Scientist: The target is a thioesterase family protein from Fusobacterium: MKDGLKEGMKLTHTKIVGSEETAAKIASGTLEVYGTPYLVAFMEKTSLDIVAPFLDENESTVGIAMNMKHLRANKVGDEISCESTLVKIEGRKLTFEVKAMYKDIVIGEGVHERFVIDVNKFLSKLN

The starting nanobody, numbered sequentially along its chain, is: QVQLVESGGGLVQPGGSLRLSCAASRSLSDFWLVGWYRQAPGKERESVASHLDSDKTFYADSVKGRFTISRDNAKNTVYLQMNSLKPEDTAVYYCTTAPKGTTDLSWGQGTQVTVSS

Modelled complex:
């Protein structure tokens, strides 16, 4: 890891809910609302982008936990945001608090954990 | 669980090209790693190319500059473009994925690539 990653670092991403990101598209329901798996992916992407500038060439992170709630539905075309805050560094383990918003309303929140790995070492240990 | 179906293998002359495809039964966004391994007769399985959810790619030294991994999220498909093929590239090629939250790999059935004159 490069120097400079610190607890308290945060990042906010915004996006428009797309027609390919609905619960109906993943066959989990009939509603044209933003699917939970896509919200989870948005939270993970926001979290990993905090750390990415500090990773060495052979390093990456793997998501090891996501404990989140999807509190509100959103329609295609809604503009949503996600803020991730790096709240704890424990060696190679990174803990993030994530909060997604629509306007001023919390639509999702949780805690996400990532682990820093050496990718070449990881790949060489797999049979 | 995920099902992985490889295609695009075959017989090709040295210097030729092939494009392997791997259709996944689930969204590629479910995986932090997608990739290709290969196993030649009498040898251990080895990593060839990997694509991470951070868009980083990793290649074995023996294939750098000749092979390119890519993905099409809309089609849930991973590709391996293999150029300048050599006899030593002859192997069964396996598509692999690792789900987010684990380091466990899932494997396809494999597709045979044979490079000979």
């Amino acid at each position: 890891m490069k120097d400079g990653l610190k607890e308290g670092m945060k990042l906010t991403h915004t996006k428009i809910v797309g027609s390919e990101e609905t619960a109906a598209k993943i066959a989990s329901g009939t509603l044209e609302v933003y699917g939970t798996p896509y919200l989870v992916a948005f939270m993970e992407k926001t979290s990993l982008d905090i750390v990415a500038p500090f990773l060495d060439e052979n390093e990456s992170t793997v998501g090891i936990a996501m404990n989140m709630k999807h509190l509100r539905a959103n329609k295609v075309g809604d503009e949503i945001s996600c803020e991730s805050t790096l709240v704890k560094i424990e060696g190679r383990k990174l803990t993030f608090e994530v909060k997604a918003m629509y306007k001023d309303i919390v639509i999702g929140e949780g805690v996400h954990e990532r682990f820093v790995i050496d990718v070449n070492k990881f790949l060489s240990k797999l049979n | 669980q995920v099902q992985l179906v490889e295609s695009g293998g075959g017989l090709v002359q040295p210097g030729g090209s092939l494009r392997l495809s791997c259709a996944a039964s689930r969204s590629l966004s479910d995986f932090w790693l997608v990739g290709w391994y290969r196993q030649a007769p009498g040898k251990e399985r080895e990593s060839v190319a990997s694509h991470l959810d951070s868009d980083k790619t990793f290649y074995a030294d023996s294939v750098k500059g000749r092979f390119t991994i890519s993905r099409d999220n809309a089609k849930n498909t991973v590709y391996l473009q293999m150029n300048s093929l050599k006899p030593e590239d002859t192997a069964v090629y396996y598509c692999t994925t690792a789900p987010k939250g684990t380091t466990d790999l899932s494997w396809g059935q494999g597709t045979q690539v044979t490079v000979s004159s």

Colleague: All structures and binding effects here are computed predictions, not experimental measurements.

Scientist: The first mutant combines F58Y in CDR2 with T103S in CDR3. The binder's F58 rests against target N58 and V119, and its T103 against target F122.

Colleague: The pair is disfavored by the calculation, and no reliable pose emerges. Adding a hydroxyl or removing a methyl could each disturb nonpolar packing, but their effects can't be separated here.

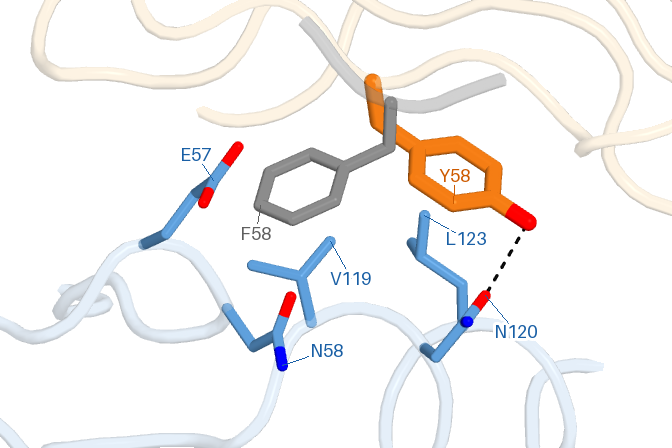
F58Y near target N58, V119 and L123, with the old side chain gray, the new one orange and target residues blue. Each close-up shows one of several predicted models, with close polar atoms joined by dashes; only those that persist from model to model count as bonds in the text.

Scientist: What about L52N with T102S? In CDR2, L52 only grazes target S60 and V119, while T102 in CDR3 brushes target V62 and G63.

Colleague: This mutant comes out ahead in the prediction and becomes the incumbent. N52 hydrogen-bonds to target S60, and S102 still skims V62. The binder's K56 gains packing on target E57, while its K100 loses packing on E44. Either mutation could be responsible.

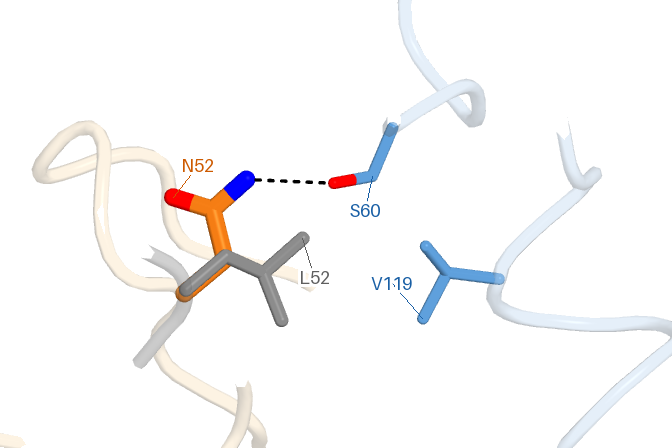
L52N beside target S60 and V119.

Scientist: Next is L105F in CDR3, where the leucine lies against target L126.

Colleague: It is predicted to be very harmful, with no trustworthy placement of the binder. Perhaps the rigid ring fits poorly among its present neighbors.

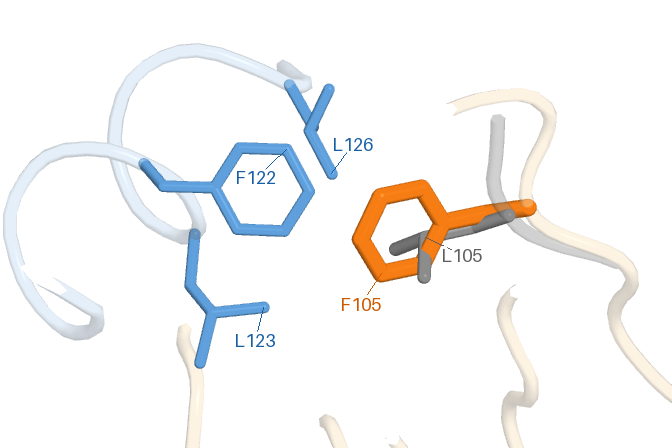
L105F, overlaid on the incumbent's pose, near target F122, L123 and L126.

Scientist: And G101F? That CDR3 glycine hardly reaches target G63.

Colleague: The calculation favors it, so F101 is carried forward. The ring lies across target V40 and E44 on a helix and G63, I64, A65, M66 and H112 on strands, although the binder's L33 loses contact with target F122. The gain probably comes from burying a largely nonpolar patch that glycine leaves uncovered.

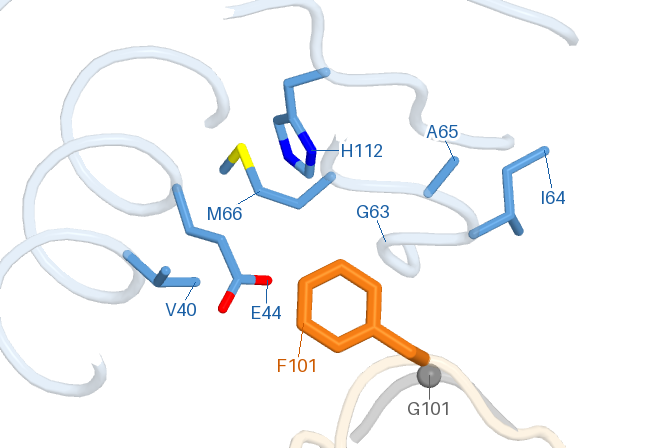
G101F among target V40, E44, G63, I64, A65, M66 and H112.

Scientist: S50T changes a CDR2 serine that has only glancing contact with target V119 and L123.

Colleague: It ranks far worse, and the predicted pose becomes uncertain. Such light contacts don't explain that, though there may be no room for a branched side chain.

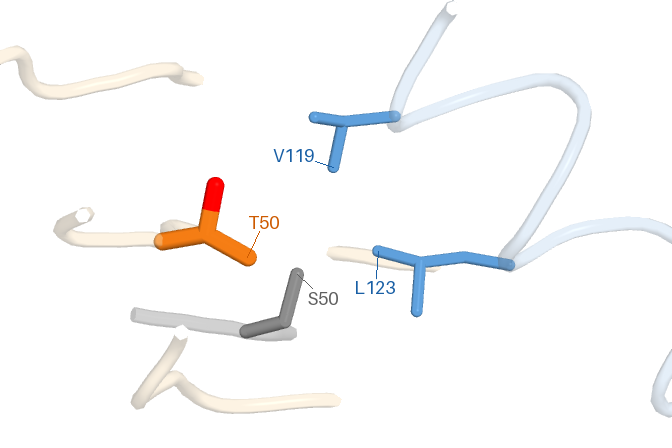
S50T next to target V119 and L123.

Scientist: Now take N52F, S54D, K100Y and F101S together. N52 hydrogen-bonds to target S60, S54 in CDR2 grazes L48, K100 forms a salt bridge with E44, and F101 covers the patch around G63.

Colleague: The combination is strongly disfavored and gives no dependable pose. Removing both the large ring and the positive charge from CDR3 is a plausible cause, but no single mutation can be blamed.

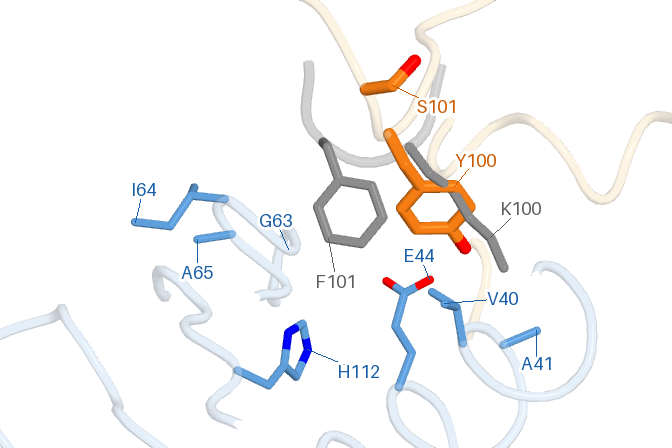
F101S and K100Y, overlaid on the incumbent's pose, near target V40, A41, E44, G63 and H112.

Scientist: How does Y59I fare? This CDR2 tyrosine makes marginal contact with target N120.

Colleague: It comes out behind in the prediction. I59 has no lasting contact with the target, while the binder's L33 regains F122. The contacts offer little explanation; the tyrosine might support the nanobody's own structure.

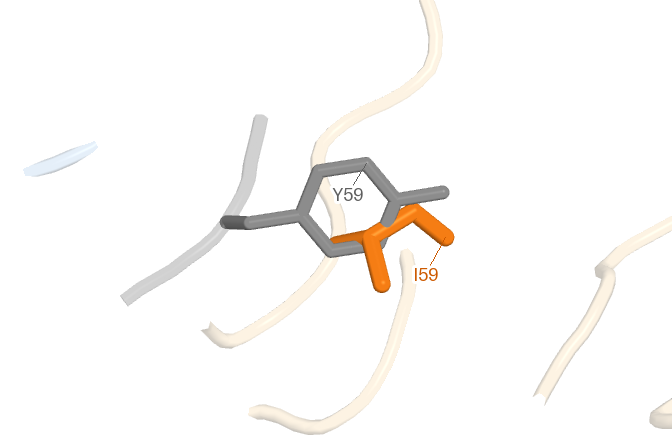
Y59I, with no target residue close enough to be drawn.

Scientist: Then there is F58Y alone. In the incumbent, F58 sits against target N58, E59 and V119.

Colleague: That is predicted to be strongly deleterious, leaving no convincing pose. This time the hydroxyl is the only difference, which suggests the site lacks space for it or buries it without a partner.

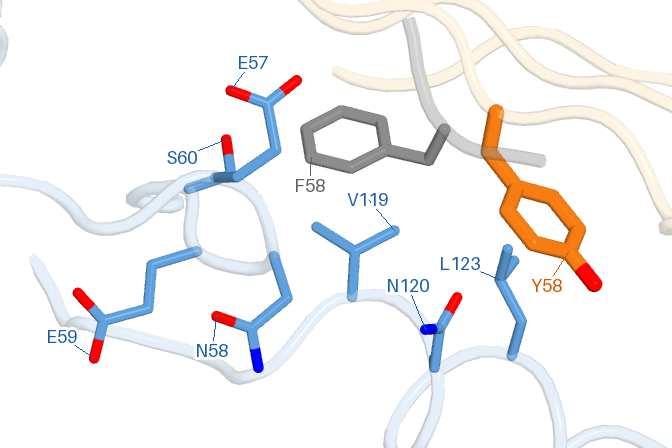
F58Y near target N58, E59, S60, V119 and L123.

Scientist: K56R keeps a positive charge in CDR2. The lysine hydrogen-bonds to the backbone of target D56, E57 and E59, and also leans on E57.

Colleague: The mutant falls far behind in the prediction, and its binding mode is unresolved. Charge alone seems insufficient. Lysine's compact tip may nestle among backbone carbonyls in a way that arginine's broad, flat group cannot.

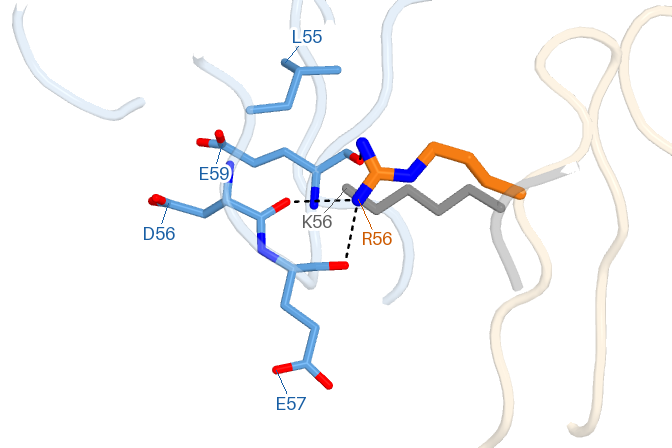
K56R beside target L55, D56, E57 and E59.

Scientist: N52L restores the starting leucine, replacing the asparagine that hydrogen-bonds to target S60.

Colleague: It is predicted to be beneficial and becomes the incumbent. L52 now packs against target V119, while the binder's S54 gains contact with L48 and its T103 with L126. Some contacts lapse: W32 with target I117, Y37's packing with L123, and K56 with the D56 backbone. With F101 and S102 present, nonpolar packing here appears to be worth more than the hydrogen bond.

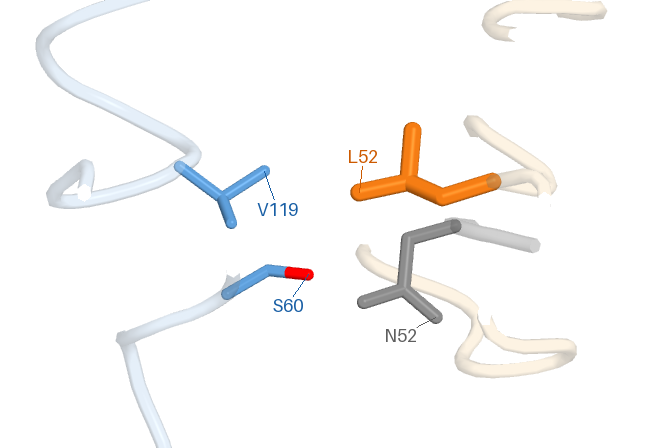
N52L beside target S60 and V119.

Scientist: Consider L33E, D53Y, S54L and F58I. L33 in CDR1 touches target L123. D53 in CDR2 forms a salt bridge with R114 but sits near the like-charged E44. S54 meets L48, and F58 meets N58, S60 and V119.

Colleague: Together they rank much worse, and the model cannot place the binder with confidence. A charge beside a target leucine, a lost salt bridge and a missing ring at 58 are all possible causes.

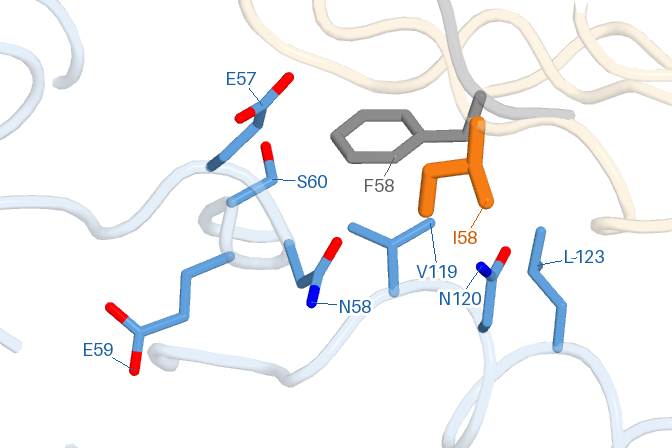
F58I, overlaid on the incumbent's pose, near target N58, S60, V119 and L123.

Scientist: What of S54N, D55Y, K56R and L105H? S54 rests on target L48, D55 in CDR2 skims K45, K56 bonds to the E59 backbone, and L105 contacts L126.

Colleague: The calculation heavily disfavors them and finds no reliable pose. K56R was damaging by itself earlier and may account for this, so we learn little about the others.

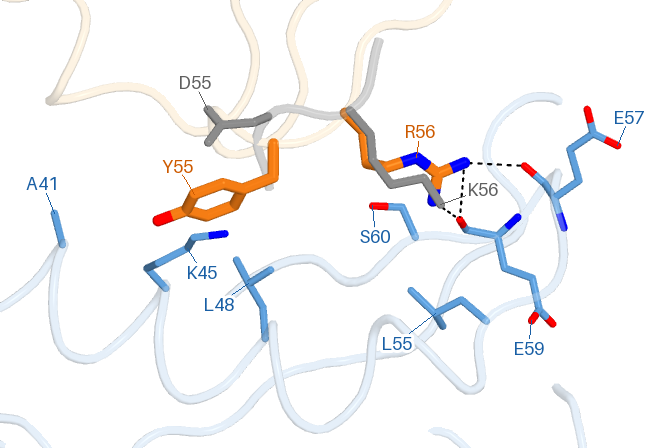
K56R and D55Y near target K45, L48, L55, E57 and E59.

Scientist: W32M replaces the CDR1 tryptophan that lies against target V62 and F122.

Colleague: It is predicted to be very harmful. M32 keeps F122 but loses V62. The binder's S50 gains packing on target L123, yet L33 loses L123, F58 loses N58 and F101 loses V40. The broad indole probably bridges strand and helix and steadies the whole interface, which a slim, flexible methionine cannot do.

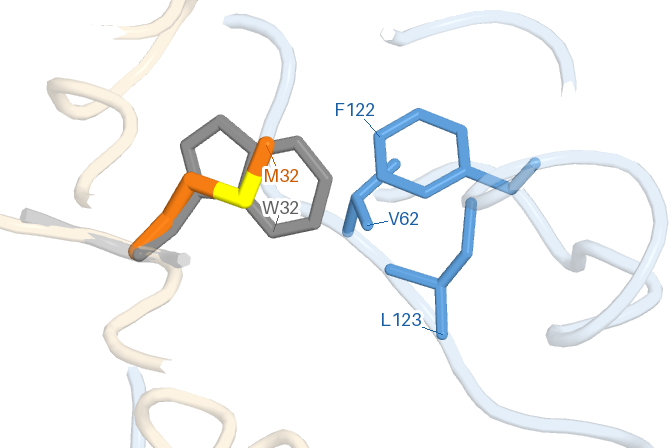
W32M near target V62, F122 and L123.

Scientist: Next come S54D, A98V, K100R and L105F. S54 contacts target L48, A98 in CDR3 has no persistent target contact, K100 pairs with E44, and L105 lies on L126.

Colleague: This mutant ranks better, and all its mutations pass into the incumbent. D54 keeps L48 and adds a hydrogen bond to target S60. R100 keeps the E44 salt bridge and also packs on A41. F105 settles against F122, while V98 still makes no steady target contact.

Elsewhere, the binder's W32 recovers target I117, L33 trades L123 for F122, and Y37 reaches L126. D53 loses its salt bridge with R114, and T103 loses L126. The new hydrogen bond and packing may outweigh those losses, but no one mutation earns the credit. Since L105F did badly alone, its effect seems to depend on its surroundings.

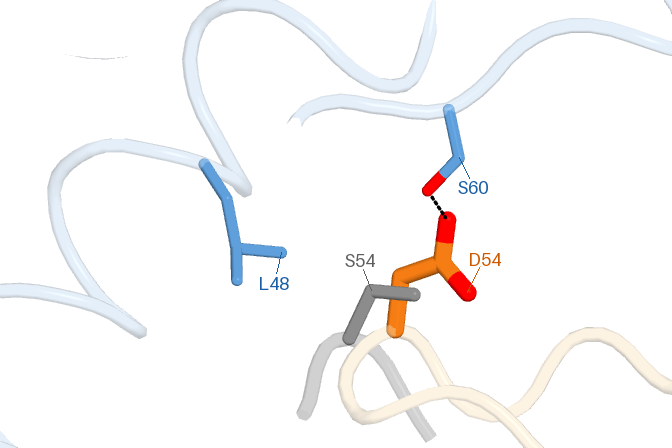
S54D beside target L48 and S60.

Scientist: And R100Y? The arginine packs on target A41 and forms the salt bridge with E44.

Colleague: The prediction puts it far behind, with no credible pose. Tyrosine offers bulk but no positive charge, so losing the partner for target E44 is the likely reason.

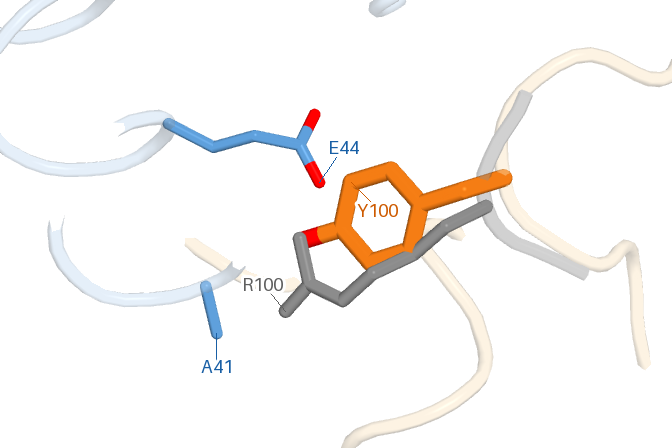
R100Y, overlaid on the incumbent's pose, near target A41 and E44.

Scientist: What happens with L52V and F101W? L52 touches target V119, and F101 spans V40, E44, the G63 to M66 stretch and H112.

Colleague: The pair is predicted to be strongly deleterious. V52 keeps V119, and W101 keeps the patch except for V40. The binder's Y37 and F58 gain packing on target L123, and V98 on F122. D53 is no longer close to E44, but D54 loses its hydrogen bond to S60. A larger ring or a shorter residue at 52 may shift the binder, though the contacts don't clearly explain so large a drop.

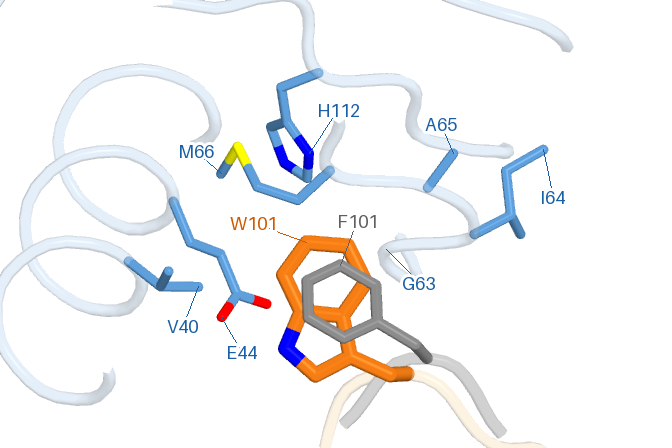
F101W among target V40, E44, G63, I64, A65, M66 and H112.

Scientist: Which design is best overall?

Colleague: The one carrying S54D, A98V, K100R, G101F, T102S and L105F. It ranks far better than the start, with a confidently predicted interface: QVQLVESGGGLVQPGGSLRLSCAASRSLSDFWLVGWYRQAPGKERESVASHLDDDKTFYADSVKGRFTISRDNAKNTVYLQMNSLKPEDTAVYYCTTVPRFSTDFSWGQGTQVTVSS

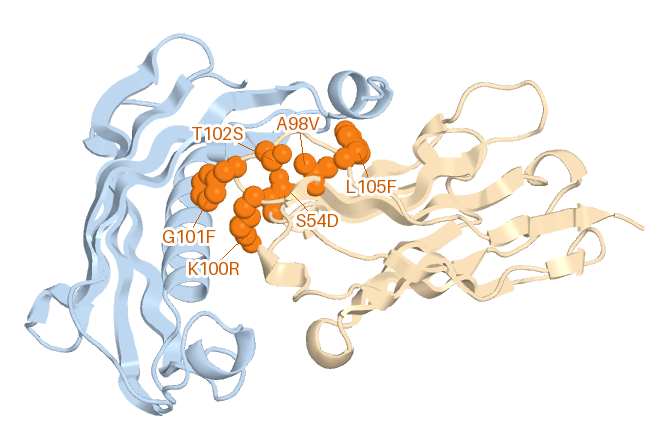
The final complex, with the target pale blue, the binder pale orange and side chains that differ from the start as orange spheres.

Scientist: So what does this target want from a binder?

Colleague: The predictions favor covering its nonpolar surfaces with well-fitted side chains. Phenylalanine at binder position 101 fills the patch between target V40 and the G63 to M66 strand. The binder's W32 bridges target V62, I117 and F122, with L33, T103 and F105 also gathered on F122. Its L52 and F58 cover target V119, while S50, Y37 and W107 meet the target's L123 and L126 region.

Around that core, the predictions favor a positive residue at 100 for target E44 and lysine specifically at 56 for the backbone around target D56 and E59. The binder's D54 adds a hydrogen bond to target S60, though its benefit is not isolated.

They disfavor tyrosine at 58 or 100, arginine at 56, threonine at 50, methionine at 32 and isoleucine at 59, and phenylalanine at 105 is favored only alongside other mutations. Even conservative substitutions are often predicted to be costly, so shape appears to matter here as much as chemical class.